The target is the ribonuclease VapC from a Candidatus Woesearchaeota archaeon.

Target sequence: MAVLDSSFVIDVLRNYKPALELLEQIERHETIFVTAITIMELWEGALKDKMPEHEKKVVEDFLGATNILNFDMRAAKRTAEINHELSRTPIEPEDAMIAGITFVQGETLVTRDQDFAMIPGLKVLKY

Starting nanobody, numbered sequentially rather than by an antibody scheme: QVQLQESGGGTVQPGGSLKLSCSAAPEPGYRLIFMGWFRQAPGQEREFVAGINVSGGRTYYADSVKGRFTISRDNAMNAVYLQMNSVKAEDTAVYYCAATLDPDGSPVSLWEHYWGQGTQVTVSS

This is the structural model for those sequences.
């Protein structure tokens, strides 16, 4: 399974060719997932857009084609362990939560955000 | 792949100073994106100490070492240093160098994580 973060989803929605090509490759072999945390971030971005109603529809149409991973008790515990191991250094809370969800699923995170590099053992596919 | 070589561990008195170093020798085509230090005391879980993001030079510190330890990088040598000042008994641990690499030469690649062998730091009077 592949977990798509906000940076990747935004690149796909903006027709960035490397993201579109990677998504096509992933979909041929794997189920795609988006975390509830990423949904929150995409929705916040849509609310701030100059055409919010259009952007909401774009996000909703994308989400209709994906599977959603919730922030449940296992993910919450793993997120706390990540924060503890990193001694609460300045990794964004949302990134730690996304990493926690990705870890408990045993999956790979698809992202351009290099801040994830400091999280030991997190599988990241960059593009 | 990368070879990580740590040095500089040893015994130091409380309030003293020690400098750890870690050099990375990545194979051609691999790019370092993060280097840092974690430590593990007996009976404790491994914890982050300090790190540096190679692309932006951004540094990160655990609250317990902020103001006492300084991380720095030598770009020409692919080395990272941890200057430990005002050391305390609680700093006694095995210190591990950590590196995250991005395989270069492909637009799509999976990041790789590497650990050093560890170097002992002992703070004793």
């Amino acid at each position: 399974m592949a977990v798509l973060d906000s940076s990747f989803v935004i690149d796909v929605l903006r027709n960035y060719k490397p993201a579109l090509e990677l998504l096509e490759q992933i979909e041929r072999h794997e189920t795609i997932f988006v975390t509830a945390i990423t949904i929150m971030e995409l929705w916040e971005g849509a609310l701030k857009d100059k055409m919010p109603e259009h952007e909401k529809k774009v996000v909703e149409d994308f989400l209709g084609a994906t599977n959603i991973l919730n922030f449940d008790m296992r993910a919450a515990k793993r997120t706390a362990e990540i924060n503890h191991e990193l001694s609460r250094t300045p990794i964004e809370p949302e990134d730690a939560m996304i990493a926690g969800i990705t870890f408990v699923q045993g999956e790979t995170l698809v992202t351009r955000d290099q801040d994830f590099a400091m999280i030991p053992g997190l599988k990241v596919l960059k593009y | 792949q990368v070879q990580l070589q740590e040095s500089g561990g040893g015994t130091v008195q409380p309030g003293g100073s020690l400098k750890l170093s870690c050099s990375a020798a990545p194979e051609p085509g691999y790019r370092l994106i993060f280097m840092g230090w974690f430590r593990q005391a007996p009976g404790q879980e491994r914890e982050f100490v300090a790190g540096i993001n190679v692309s932006g030079g951004r540094t990160y510190y655990a609250d317990s070492v902020k103001g006492r330890f300084t991380i720095s990088r030598d770009n020409a040598m692919n080395a990272v240093y941890l200057q430990m000042n005002s050391v305390k008994a609680e700093d006694t641990a095995v210190y591990y160098c950590a590196a995250t690499l991005d395989p270069d030469g492909s637009p799509v690649s999976l990041w790789e994580h590497y650990w050093g062998q560890g170097t002992q730091v002992t703070v004793s009077s």

Every structure and effect here comes from comparing computational predictions, not from measurement.

The first mutant is Phe34→Ala + Ser109→Asn. Phe34, in the binder's CDR1, rests on target Ala117 and Met118, while Ser109, in CDR3, forms a backbone-to-backbone hydrogen bond with target Lys126. The mutant ranks far worse and is discarded. No reliable complex is predicted. Removing the aromatic ring may leave a hydrophobic gap, but either mutation could be responsible.

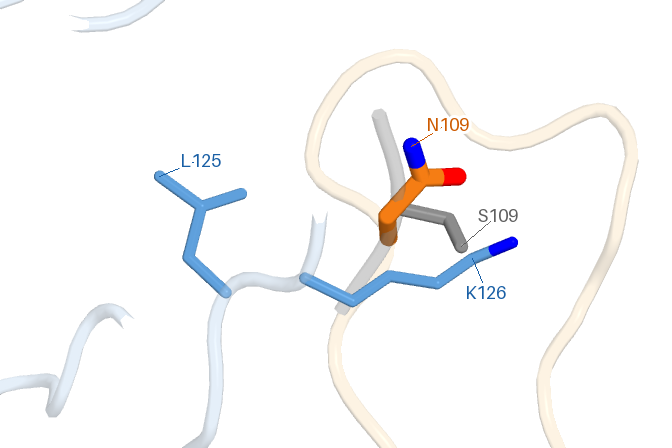
Ser109→Asn beside target Leu125 and Lys126, with the old side chain gray, the new one orange and target residues blue. The close-ups each come from a single predicted structure, whose polar contacts are dashed; the text goes by what most predictions agree on, which may be fewer bonds.

Ile33→Val + His113→Gln changes a CDR1 residue touching target Ala117 and a CDR3 residue that meets target Gly121 and hydrogen-bonds to the Leu122 backbone. The pair is predicted to boost binding and enters the parent sequence. Val33 touches target Gln114 as well as Ala117. Gln113 lies against target Pro120 and hydrogen-bonds to the Ile119 and Gly121 backbone, suggesting that its flexible amide suits this loop. Binder Arg46 also gains a salt bridge to target Glu85.

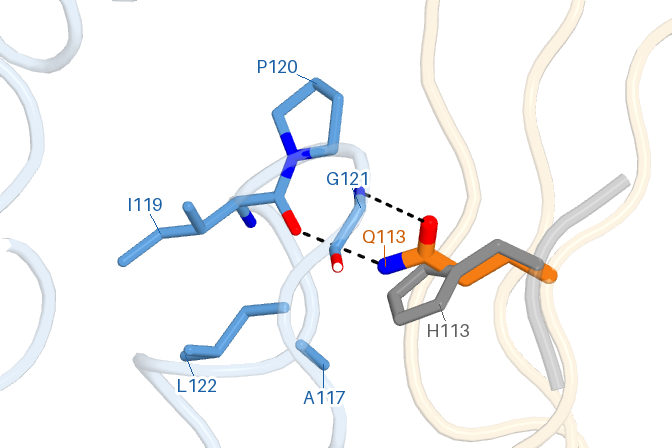
His113→Gln at the target loop from Ile119 to Leu122.

Asn53→Asp + Tyr60→Phe alters CDR2. Asn53 grazes target Gln114 and Asp115, while Tyr60 covers target Pro90 and Met118 and hydrogen-bonds to Asp115. This mutant ranks worse and is dropped. Phe60 keeps the packing but lacks the hydroxyl for the bond, and Asp53 brushes only Gln114. The cost may come from the lost bond, from placing an acid near target Asp115, or both.

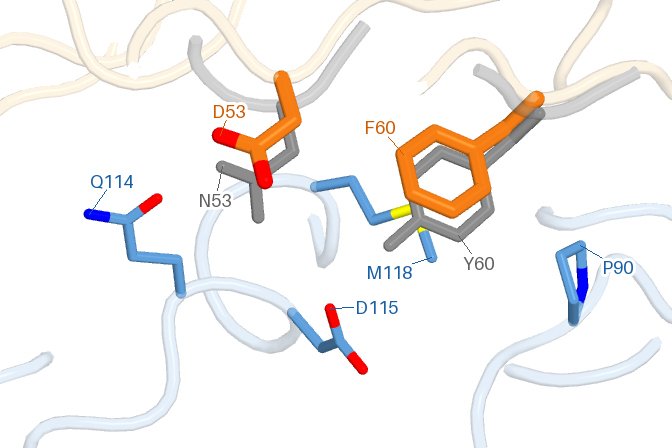
Tyr60→Phe + Asn53→Asp with target Pro90, Gln114, Asp115 and Met118.

Asn53→Gln + Val108→Tyr + Ser109→Val revisits the lightly engaged Asn53 and backbone-paired Ser109, and replaces a CDR3 valine nestled against target Leu22, Leu125 and Tyr127. Predicted binding is far weaker, so the parent sequence stands. The binder has no dependable placement. Tyrosine may be too large for the valine's niche, though its effect is not isolated.

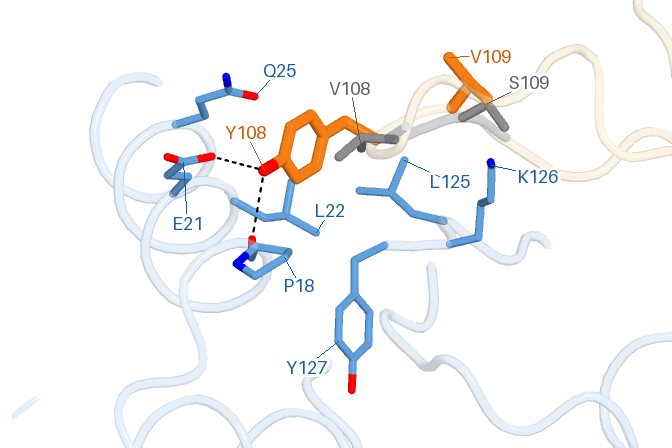
Val108→Tyr + Ser109→Val near target Leu22, Leu125, Lys126 and Tyr127.

In Asp102→Glu + Leu110→Pro, both in CDR3, the original aspartate lies against target Lys126 in a salt bridge, and the leucine touches target Leu125. The mutations are predicted to diminish binding and are not kept. Glu102 preserves the bridge and Pro110 still meets Leu125, but binder Val33 loses target Gln114 and Ala117. A longer acid or a stiffer backbone may shift how the nanobody sits.

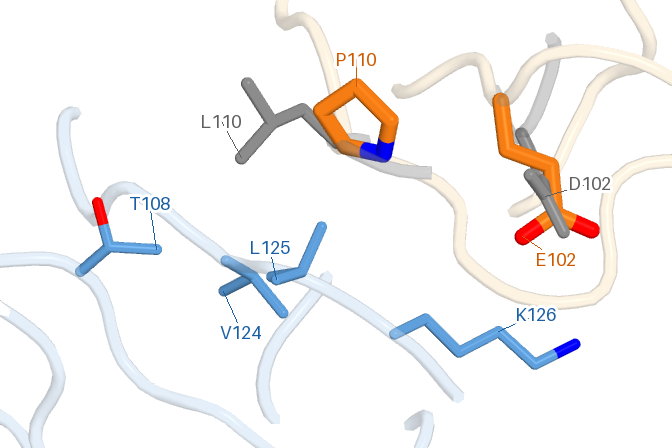
Leu110→Pro + Asp102→Glu with target Thr108, Val124, Leu125 and Lys126.

Next comes Trp111→Gln + Gln113→Glu. Trp111, in CDR3, spreads across target Gln114, Phe116, Ala117, Val124 and Lys126 and pairs backbones with Val124, while Gln113 bonds to the target loop around Pro120. The mutant ranks far worse and is rejected. No credible binding mode emerges. Glutamine probably cannot replace the broad indole surface, and charged glutamate cannot donate side-chain hydrogen bonds to backbone carbonyls.

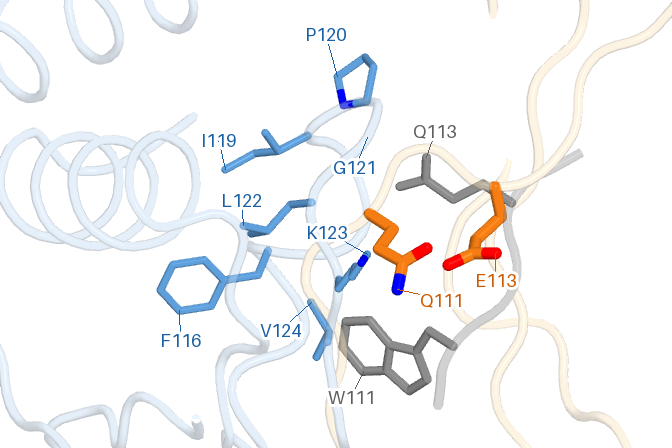
Trp111→Gln + Gln113→Glu, overlaid on the parent's pose, with target Phe116 and Ile119 through Val124.

Ser106→Asp + Ser109→Phe replaces CDR3 serines beside target Lys126, the former just within reach of it and the latter bonded to its backbone. The result is predicted to bind far more weakly, and both serines stay. Although an acid near a lysine might look attractive, the modelled complex is too uncertain for contacts to explain the loss.

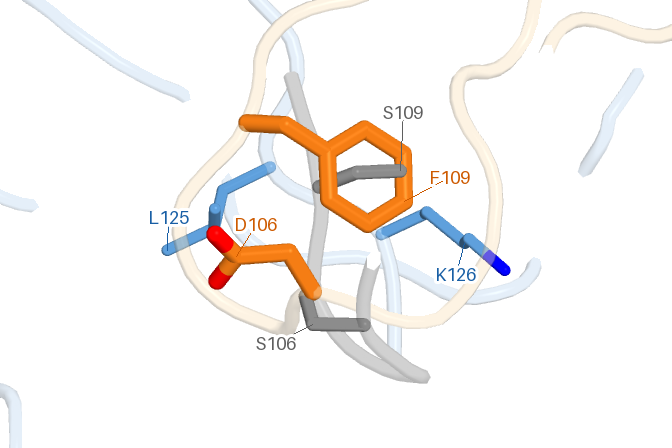
Ser109→Phe + Ser106→Asp next to target Leu125 and Lys126.

Val33→Thr + Ser109→Val involves the valine on target Gln114 and Ala117 and, again, the serine paired with target Lys126. It ranks far worse, leaving the parent sequence unchanged. No trustworthy arrangement is found. Every mutant so far that replaces Ser109 shares this fate, which casts suspicion on that position, although each carries other mutations.

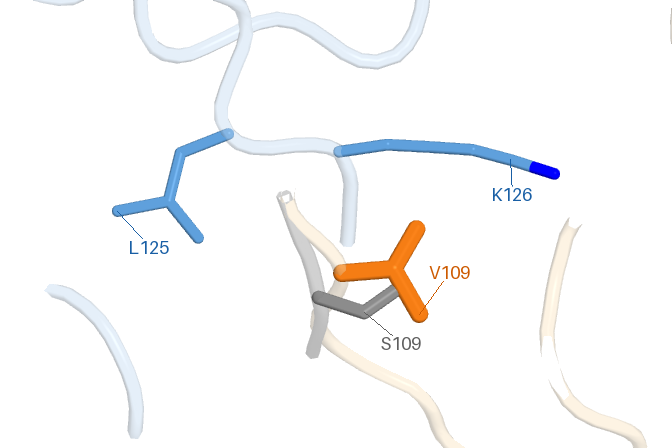
Ser109→Val alongside target Leu125 and Lys126.

Asn53→Thr + Thr100→Phe changes the asparagine skimming target Gln114 and Asp115, plus a CDR3 threonine that sits on target Ala117 and hydrogen-bonds to its backbone. The pair is predicted to diminish binding greatly and is set aside. The binder cannot be placed with confidence. Phenylalanine has no hydroxyl for that bond and may crowd the target helix.

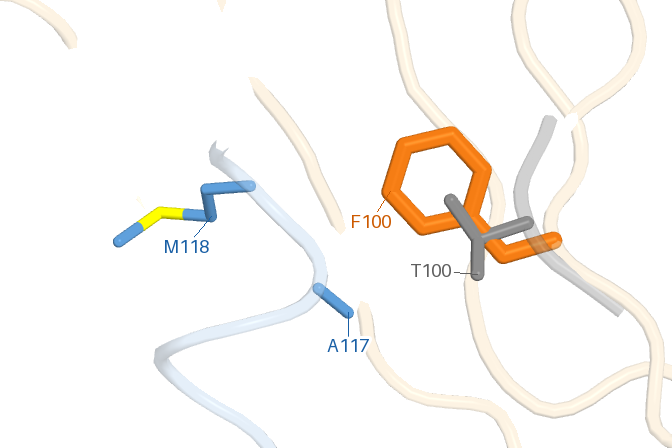
Thr100→Phe by target Ala117 and Met118.

In Arg31→Gln + Asn53→Leu + Ser55→Asp, the original CDR1 arginine holds a positive charge near the likewise positive target Lys126. Asn53 scarcely meets target Gln114 and Asp115, and Ser55 hydrogen-bonds to Gln114. This mutant ranks better and becomes the parent sequence. Gln31 makes no lasting contact, Leu53 settles against Gln114 and Asp115, and Asp55 only grazes Gln114. Less repulsion and closer packing plausibly outweigh losing the serine's bond and binder Phe48's backbone hydrogen bond to target Ser87.

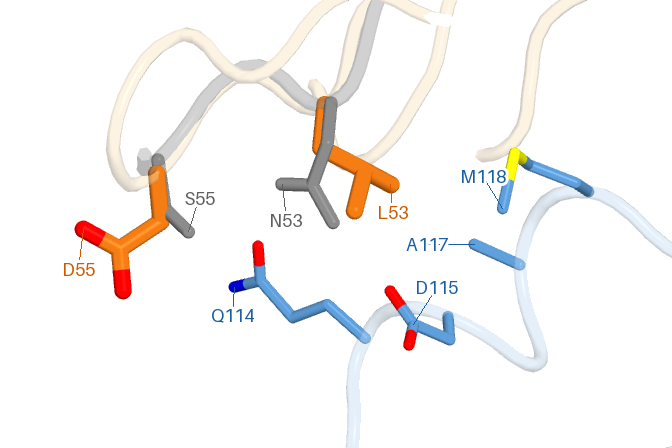
Asn53→Leu + Ser55→Asp with target Gln114, Asp115, Ala117 and Met118.

Ser109→Gln + Trp111→Tyr alters the residues whose backbones pair with target Lys126 and Val124, including the indole that reaches target Phe116 and Ala117. Predicted binding falls sharply, and neither mutation is retained. With no convincing complex to inspect, the effect of a smaller ring cannot be separated from that of losing Ser109.

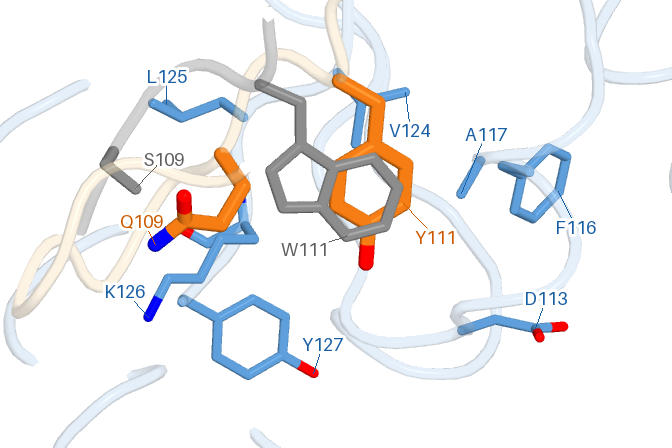
Trp111→Tyr + Ser109→Gln, overlaid on the parent's pose, near target Phe116, Ala117, Val124 and Lys126.

Leu110→Phe + Gln113→Leu replaces the leucine on target Leu125 and the glutamine bonded to the backbone of target Ile119 and Gly121. The mutant ranks far worse and goes no further. Phe110 adds contact with target Thr108, while Leu113 still touches target Pro120 but forfeits the hydrogen bonds. Binder Val33 and Phe34 lose target Ala117, and binder Leu53 loses target Asp115. The target loop seems to need a polar partner.

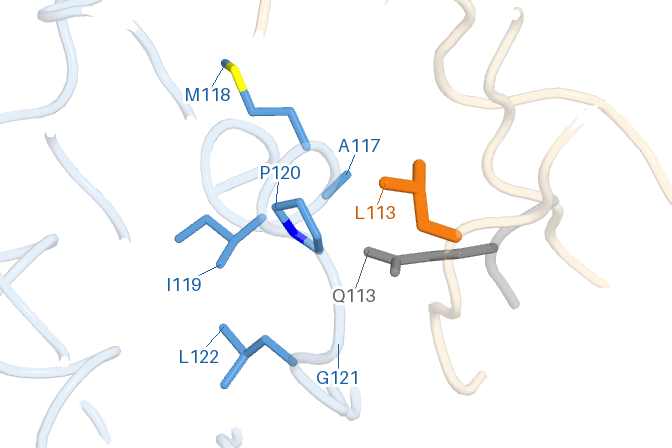
Gln113→Leu beside target Ala117 through Leu122.

Ser109→Arg + Trp111→Arg returns to the serine paired with target Lys126 and the tryptophan spanning the target's helix and strand. It is predicted to bind more weakly, so the parent sequence holds. The backbone bonds survive, showing that the pairing does not strictly require serine. Arg111 covers only target Ala117 and Val124 and brings positive charge near Lys126, a likely penalty. Binder Val33 and Leu53 also lose contacts, though binder Phe48 gains some.

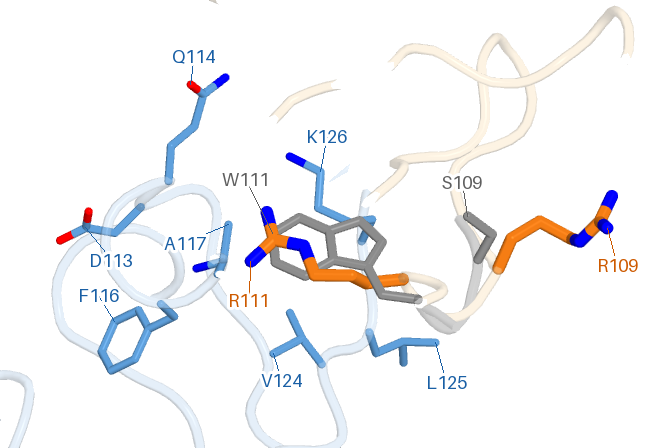
Trp111→Arg + Ser109→Arg near target Phe116, Ala117, Val124 and Lys126.

Val54→Ser + Tyr60→Val changes a CDR2 valine with no consistent target contact and the tyrosine that covers target Pro90 and Met118 and bonds to Asp115. The mutant is predicted to bind more tightly and becomes the parent sequence. Ser54 hydrogen-bonds to target Gln114, and Val60 touches target Thr89, Pro90 and Met118. Backbone hydrogen bonds appear from binder Asp55 to target Gln114 and binder Ser106 to target Lys126, while binder Leu53 leaves Asp115. The tyrosine's bond is thus dispensable here, perhaps because the new ones compensate.

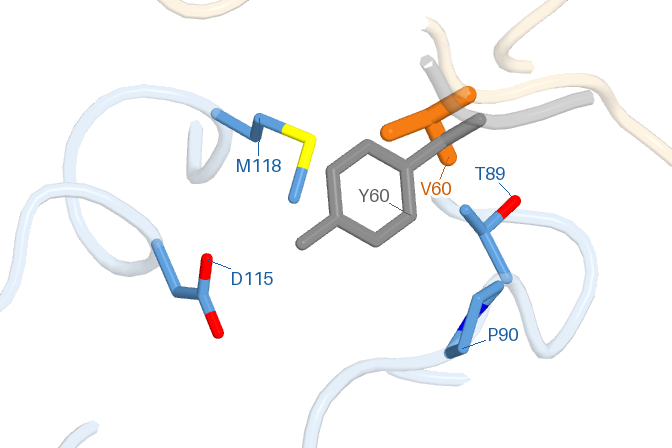
Tyr60→Val with target Thr89, Pro90, Asp115 and Met118.

Ser54→Ala + Val108→Pro replaces the serine bonded to target Gln114 and the valine against target Leu22, Leu125 and Tyr127. It ranks about the same and is not adopted. Ala54 merely brushes Gln114, and binder Ser106 loses its bond to target Lys126. Pro108 keeps Leu22 and Leu125, while binder Pro107 takes over Tyr127. Either the lost bonds matter little or the rearranged packing offsets them.

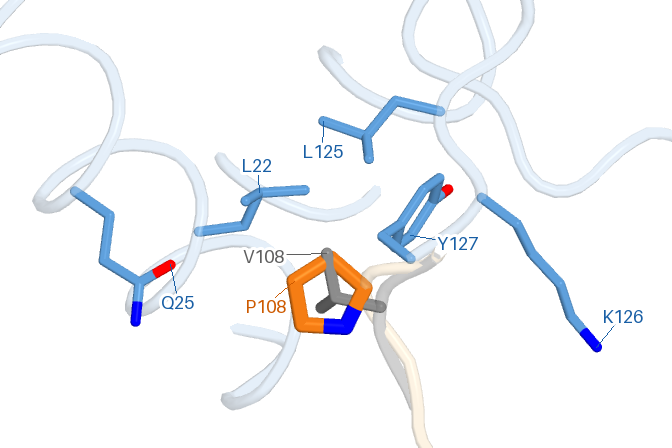
Val108→Pro near target Leu22, Leu125 and Tyr127.

The best design overall carries Arg31→Gln + Ile33→Val + Asn53→Leu + Val54→Ser + Ser55→Asp + Tyr60→Val + His113→Gln. It ranks far better than the start, and its interface is confidently predicted.

Final sequence: QVQLQESGGGTVQPGGSLKLSCSAAPEPGYQLVFMGWFRQAPGQEREFVAGILSDGGRTVYADSVKGRFTISRDNAMNAVYLQMNSVKAEDTAVYYCAATLDPDGSPVSLWEQYWGQGTQVTVSS

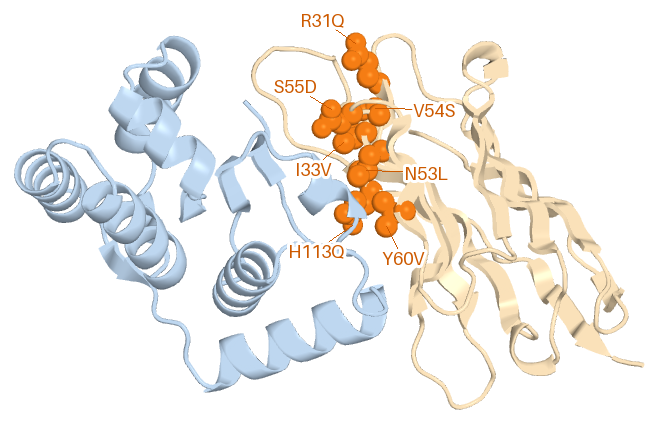
The final complex, with the target pale blue, the binder pale orange and side chains that differ from the start as orange spheres.

The predictions favor a CDR3 that pairs backbones with target Val124 and Lys126, with serine at binder position 109, tryptophan at 111 and a compact nonpolar residue at 108. They also favor a small hydroxyl-bearing residue at 100 and a neutral amide at 113, both bonding to target backbone. Nonpolar binder residues at 33, 34, 53 and 60 cover the target surface around Ala117, Met118 and Pro90. Binder Phe38, Phe48 and Trp115 add framework packing, and binder Arg46 and Arg58 pair with target Glu85 and Asp115, although no mutant tests these.

Near target Lys126, the predictions favor keeping binder Asp102 and avoiding positive charge. They disfavor bulky rings at binder positions 100 and 108, shrinking Phe34, replacing Ser109 or Trp111, and an acidic or nonpolar residue at 113. Because every mutant combines mutations, each of these single-position preferences remains an inference.